# Antibody replacements against ribosomal protein bS6

The target is bS6, a protein of the small ribosomal subunit, from Candidatus Collierbacteria.

Target sequence: METQYELIALFPTKMNDIMAEKTLADLSKASKFKVVEVDKWGIKQLAYPIKKETKAYYLRLVIEGGDTKTLANSLKLDESLLRHLLVKSDAKVPAKKAVKVGKETK

Starting antibody Fv: VH: DVKLVESGGGLVKLGGSLKLSCAASGFTLSDYDMSWVRQTPEKRLELVATIFDVLNKTYHPDTMKGRFTISRDNAKNTLYLQMSSLKSEDTALYYCARIAPAPAVYFDYWGQGTTLTVSS VL: DVVMTQTPLSLPVSLGDPASISCRSSQSLLDYRGNTLLHWYLQKPGQSPKLLIYKASNRASGVPDKFSGSGSGTDFTLKISRVEAEDQGVYFCSQGINFPLTFGGGTKLEIK

Predicted complex (target, then binder):
Amino acid sequence: METQYELIALFPTKMNDIMAEKTLADLSKASKFKVVEVDKWGIKQLAYPIKKETKAYYLRLVIEGGDTKTLANSLKLDESLLRHLLVKSDAKVPAKKAVKVGKETK
Amino acid sequence: DVKLVESGGGLVKLGGSLKLSCAASGFTLSDYDMSWVRQTPEKRLELVATIFDVLNKTYHPDTMKGRFTISRDNAKNTLYLQMSSLKSEDTALYYCARIAPAPAVYFDYWGQGTTLTVSS
Amino acid sequence: DVVMTQTPLSLPVSLGDPASISCRSSQSLLDYRGNTLLHWYLQKPGQSPKLLIYKASNRASGVPDKFSGSGSGTDFTLKISRVEAEDQGVYFCSQGINFPLTFGGGTKLEIK
């Protein structure tokens, strides 16, 4: 009952990283996914331009249990993304409990 | 009905510590992004901290760096703000506020606030 | 940080007259989905702030249609068609485009 997926999304570098993370998490939750993990891969140079951008902010989520068709449609329609990739994962990643971590402001 | 009730404010000396509480009712706290917002004596509003529902990630503006910690207890449906190394400029009325569901980012409900006074 | 600038800081108005409050942001508040993430709050005397307008022009539940919001990009206006005593208080604009979420300095509306 806990099929997991990797969602990789590329955002414009001018987009606030907190807003990018919130956007992707909210889209996933609206499609009934539980977010298991969030990885900030950071700003990377693109091998070729996407929508005239030469760099992108890379964000990776591990999500489970939701409606992939609904999410895929939402991702296609969201103009805030440069690119996305949604891939099924056979490896099960335990849900993280973010008890009090998140000192990203450090 | 959505309700937010802050408590735990008071008079604290410079360098002291205090923990604020916000009891939520009418909704499940863990389903929402939540913030502490303060109003200074000059009536300016400032974001103090945000806790996101996803993995309880937290955000603190640079001006609150290292001194304030937002947290929540989902079993008690209660939001907290732990404050330490208090300065005179931390004197303010502290509000608990709920961020509306996506896609917009605005505060749809505010509590009544609890006052912190930092004395020398 | 996105700087929000409100004018005027103080707005004395005769009962029944219209009022207009300006808010300017240091950068565009248009998100990539086409939403304008500019919001207005009213803090009546002795009360906490309450949502008045969200996304530049949408009235919150229970807000009378005498309140209207407009503007785009970086320049925004809140209009009150006929000011009544119950409209007194401090009006704040705020932006939801970037963290930290920031607020204007407020406009105090008073009946003169």

The site spans helical residues from I18 to A30, strand residues from V35 to K40, and loops around P12–N16 and D78–S80. Antibody residues carry H: (heavy) or L: (light) and are numbered sequentially along each chain; target residues have no prefix.

All structures, and all verdicts on binding, are computed rather than measured. Each variant is made from, and compared with, the best design so far.

## H:F52R, H:L55Q, H:K57N

H:F52 rests on I18, H:L55 covers V36–V38, and H:K57 forms a salt bridge with E21. True or false: these replacements would cost some predicted binding?

Prediction: True, binding drops. The pose shifts, H:R52 meets K22, H:Q55 hydrogen-bonds to the V38 backbone, and H:N57 has no lasting partner. Lost nonpolar contact and the lost bridge may outweigh the new bonds.

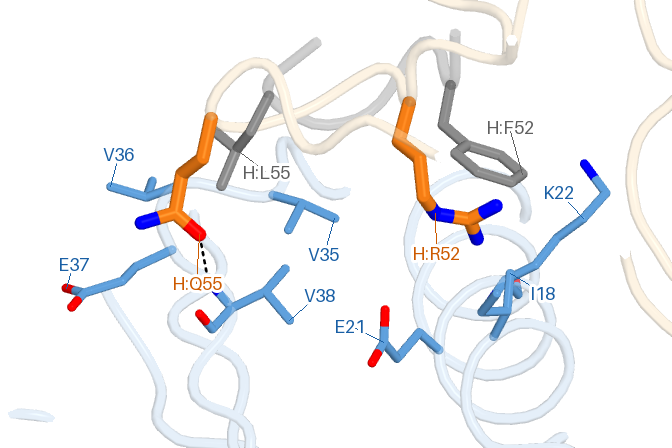
H:L55Q and H:F52R near I18, K22 and V35–V38, with old side chains gray, new ones orange and target residues blue. Here and below, any dashes link polar atoms that lie close in one sampled model; the text goes by what most predictions agree on, which may be fewer bonds.

## H:L55F, L:Y32M, L:F99M

H:L55 lies along the strand, L:Y32 touches P12, K14, M15 and S80, and L:F99 covers I18 and M19. Does this variant sacrifice predicted strength?

Prediction: Yes, a great deal. The antibody cannot be placed reliably, so contacts offer no explanation.

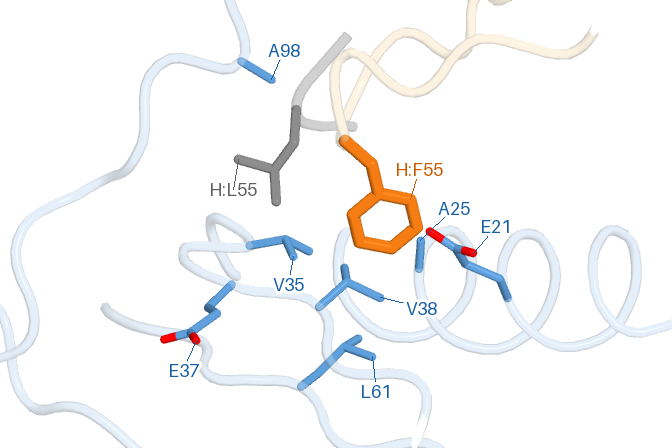
H:L55F near V35, E37 and V38, with the variant overlaid on the earlier pose.

## L:Y32K, L:G96I

L:Y32 sits against the target's loops, while L:G96 grazes M19. Do these replacements weaken or strengthen modelled binding?

Prediction: They weaken it. In a shifted pose, L:K32 keeps P12 and pairs with E53, while L:R33 loses its salt bridge to D78. L:I96 still only grazes M19. Lysine probably covers the loops less well than a broad ring.

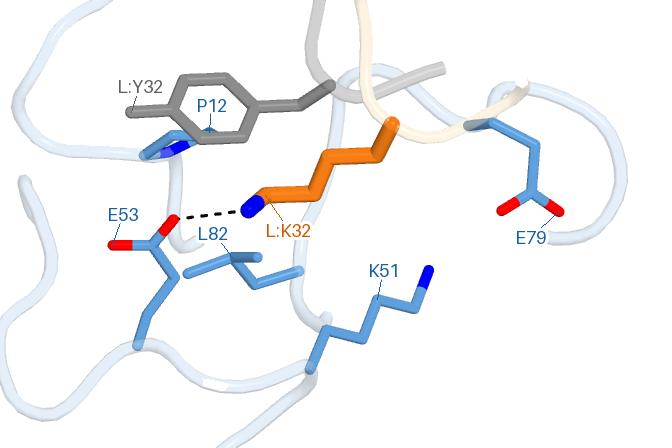
L:Y32K near P12, E53 and E79, with the old binder overlaid on the new pose.

## H:D53Y, H:K57Q, L:I97L

H:D53 pairs with K29, H:K57 pairs with E21 but lies near positive K40, and L:I97 brushes M19. Would this variant be a step backward in predicted binding?

Prediction: No, a step forward, and all three replacements carry on. H:Y53 leans on K29 and hydrogen-bonds to D26 and the backbone of A25 and D26. H:Q57 and L:L97 make only glancing contact. The new bonds and relief from K40 repulsion plausibly repay the lost salt bridges.

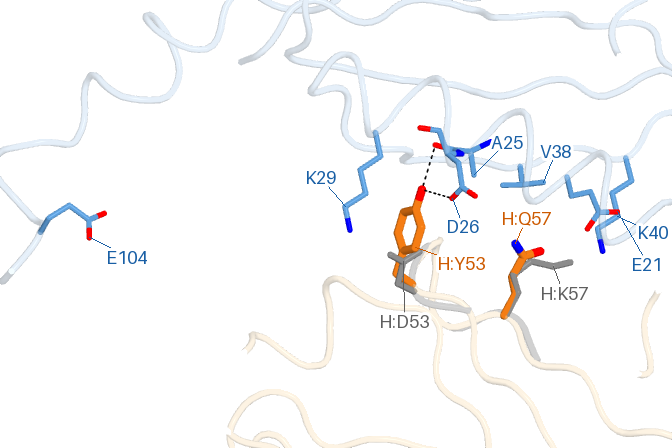
H:D53Y and H:K57Q with E21, A25, D26, K29 and K40.

## H:D33Q, H:Y53K, L:R33Y

H:D33 and L:R33 form salt bridges with K22 and D78, respectively, and H:Y53 bonds to the helix. True or false: replacing them would lower predicted binding?

Prediction: True, sharply. No dependable pose emerges, so blaming the removed charge pairs is conjecture.

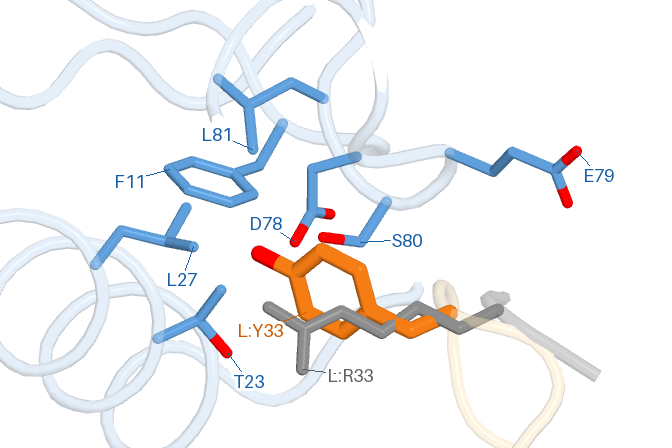
L:R33Y near D78–L81, with the variant overlaid on the earlier pose.

## H:P103F, L:N98Q

H:P103 has no consistent target contact, and L:N98 touches N16. Do these replacements sacrifice computed binding strength?

Prediction: No, strength improves, and both are kept. H:F103 settles against D26 and L27, while L:Q98 stays on N16. The ring likely helps by burying more helix surface.

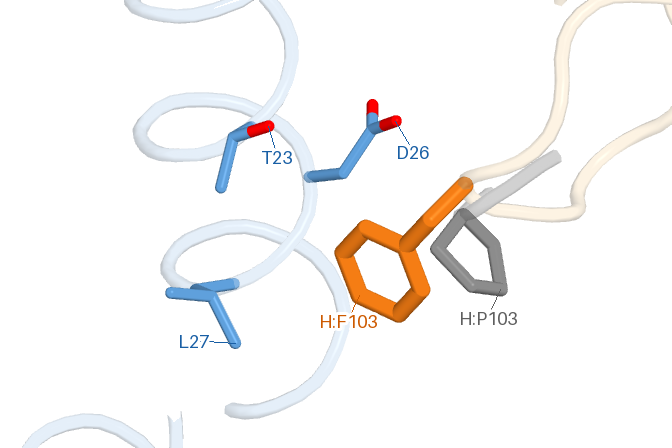
H:P103F beside T23, D26 and L27.

## H:D31E, H:L55F, L:Y32K

The H:D31 backbone bonds to K29, H:L55 spans V36–V38, and L:Y32 meets P12, M15 and S80. Does this variant weaken or strengthen predicted binding?

Prediction: It weakens it greatly. H:E31 keeps its bond, but H:F55 loses V38, L:K32 retains only S80, and H:Y53 loses its bond to the D26 backbone. Thinner contact on both strand and loops may be responsible.

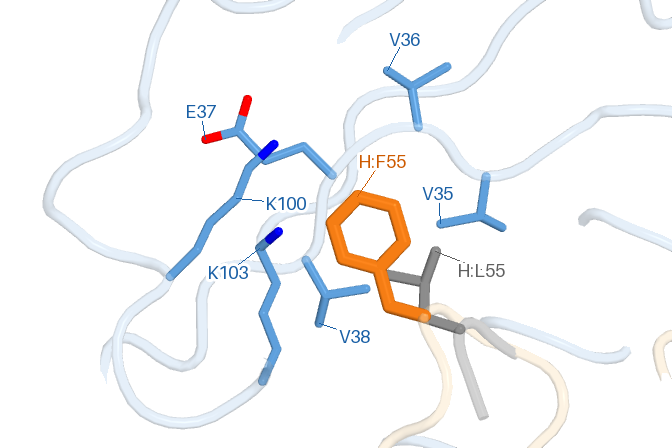
H:L55F beside V35–V38.

## H:L55F, L:F99Y

H:L55 contacts V36–V38, and L:F99 contacts I18 and M19. Would these larger side chains be a step backward in the model?

Prediction: Yes, binding worsens greatly. H:F55 spans V35–V38 and L:Y99 keeps both partners, so the contacts do not explain the loss.

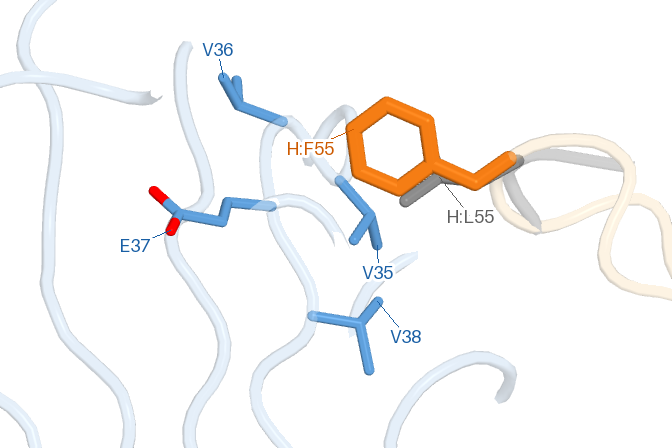
H:L55F with V35, V36, E37 and V38.

## H:A102L, H:A104E

H:A102 skims K22 and D26, and H:A104 has no regular partner. True or false: these replacements would cost predicted binding?

Prediction: False; binding gains, and both carry forward. H:L102 reaches D26, K29 and A30, while H:E104 just brushes K22 and H:V105 leaves M19 and K22. Leucine's longer nonpolar reach is the likelier contributor.

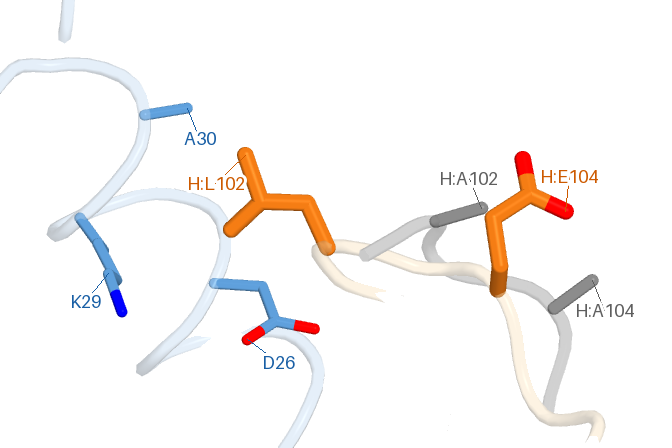
H:A102L and H:A104E with D26, K29 and A30.

## H:Y53F, H:L55P

H:Y53 hydrogen-bonds to A25 and D26, and H:L55 rests on the strand. Does this variant sacrifice predicted strength?

Prediction: Yes, strength falls. H:F53 still touches A25 and K29 but lacks the hydroxyl for those bonds, and H:P55 scarcely reaches V35 and V36. Either loss could matter.

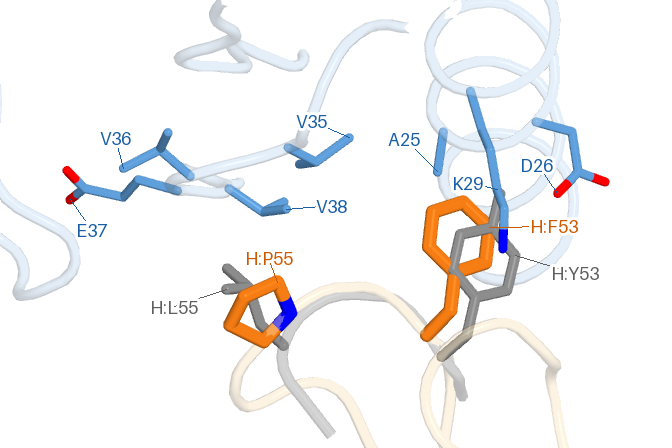
H:Y53F and H:L55P with A25, D26, K29 and V35–V38.

## H:Y53K, H:F103H, L:L97I

H:Y53 engages A25, D26 and K29, H:F103 covers D26, L27 and A30, and L:L97 grazes M19. Do these replacements weaken or strengthen computed binding?

Prediction: They weaken it. H:K53 pairs with D26 but approaches positive K22, H:H103 keeps only L27, and L:I97 remains peripheral. Repulsion and reduced helix coverage probably outweigh the new salt bridge.

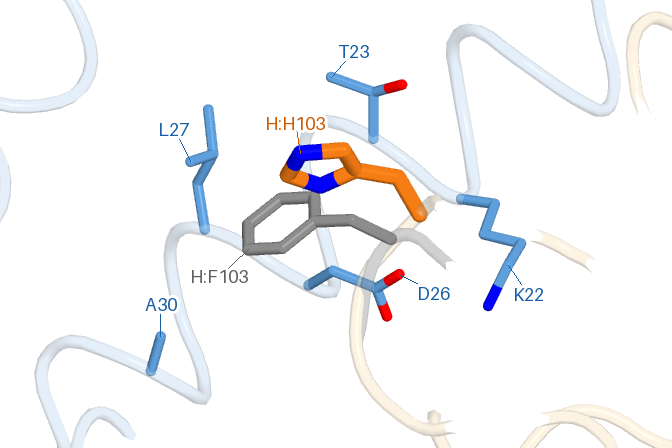
H:F103H near D26, L27 and A30.

## H:L55Y, H:Y59L

H:L55 lies across V36–V38, and H:Y59 rests on I18. Would this exchange be a step backward for predicted binding?

Prediction: Yes, a large one. H:Y55 retains only V38, although H:L59 keeps I18 and H:Q57 gains a bond to E21. A bulky ring may fit the strand poorly.

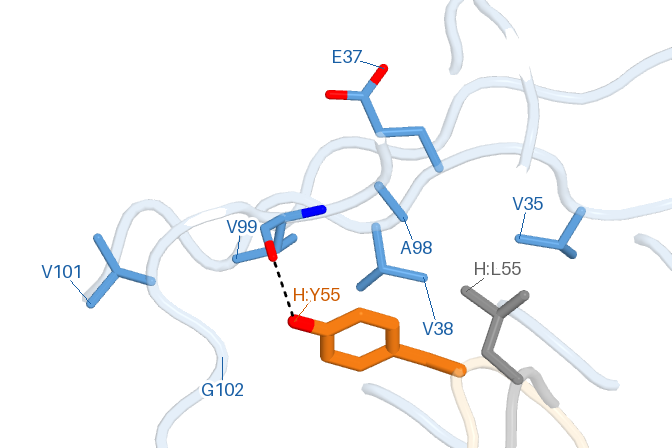
H:L55Y near V35, E37 and V38.

## H:Y53L, H:L55I, L:G96Y

H:Y53 bonds to the helix, H:L55 covers the strand, and L:G96 hardly meets M19. True or false: this variant would give up some modelled binding?

Prediction: True, by a wide margin. H:L53 keeps only K29 and H:I55 loses V36. L:Y96 now presses against M19, apparently too little to offset the missing hydrogen bonds and strand contact.

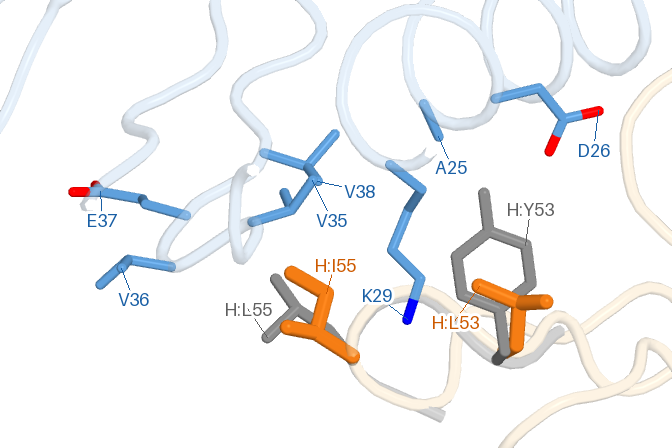
H:L55I and H:Y53L with A25, D26, K29 and V35–V38.

## H:L55N, H:F103Y

H:L55 sits on V36–V38, and H:F103 on D26, L27 and A30. Do these more polar replacements sacrifice predicted strength?

Prediction: Yes, severely. H:N55 merely skims the strand, H:Y103 loses A30, and neighbouring H:L102 loses K29. Looser packing in both patches is a likely cause.

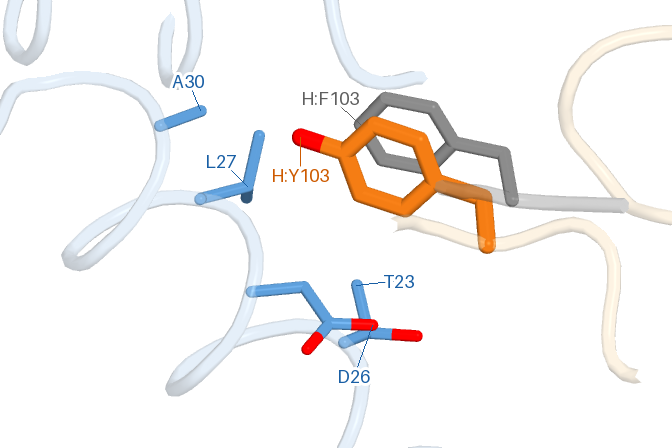
H:F103Y beside T23, D26, L27 and A30.

## H:Y53L, H:L102K

H:Y53 bonds to A25 and D26, while H:L102 covers D26, K29 and A30. Does this variant weaken or strengthen predicted binding?

Prediction: It weakens it. H:L53 touches only K29, and H:K102 just grazes K22 and D26. H:D31 gains a salt bridge to K29, which seemingly cannot make up for the lost helix contacts.

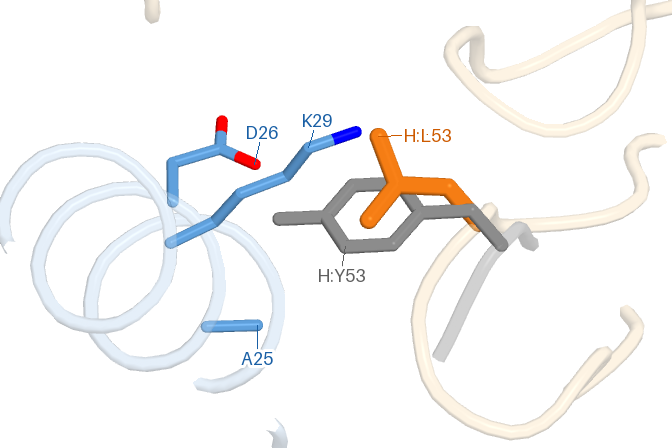
H:Y53L beside A25, D26 and K29.

## What the predictions favor

The best design overall carries H:D53Y, H:K57Q, H:A102L, H:P103F, H:A104E, L:I97L and L:N98Q. It is predicted to bind far better than the start, with a confidently modelled interface.

Final sequence: VH: DVKLVESGGGLVKLGGSLKLSCAASGFTLSDYDMSWVRQTPEKRLELVATIFYVLNQTYHPDTMKGRFTISRDNAKNTLYLQMSSLKSEDTALYYCARIAPLFEVYFDYWGQGTTLTVSS VL: DVVMTQTPLSLPVSLGDPASISCRSSQSLLDYRGNTLLHWYLQKPGQSPKLLIYKASNRASGVPDKFSGSGSGTDFTLKISRVEAEDQGVYFCSQGLQFPLTFGGGTKLEIK

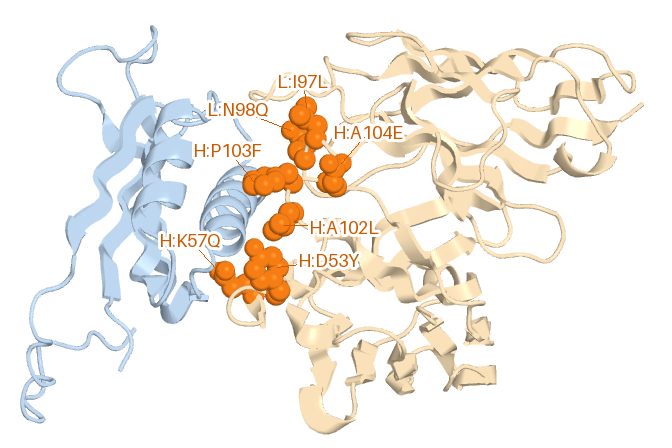
The final complex, with the target pale blue, the binder pale orange and side chains that differ from the start as orange spheres.

Along A25–A30, the predictions favor a hydrogen-bonding tyrosine at H:53 and substantial nonpolar side chains, H:L102 and H:F103. On the strand, they favor leucine at H:55, supported by H:V54, with neutral H:Q57 bonding to K40. Aromatic H:F52, H:Y59 and L:F99 cover the I18–M19 patch, while L:Y32 and L:Q98 meet the loops. H:D33 and L:R33 supply opposite charges for K22 and D78.

Because replacements always come in groups, each preference is an inference. Still, every variant that replaces H:L55, H:Y53 or L:Y32 loses predicted binding, even with chemically similar residues. The predictions favor keeping these three, and avoiding more polar side chains at H:102 and H:103 or new salt bridges that come at the expense of close packing.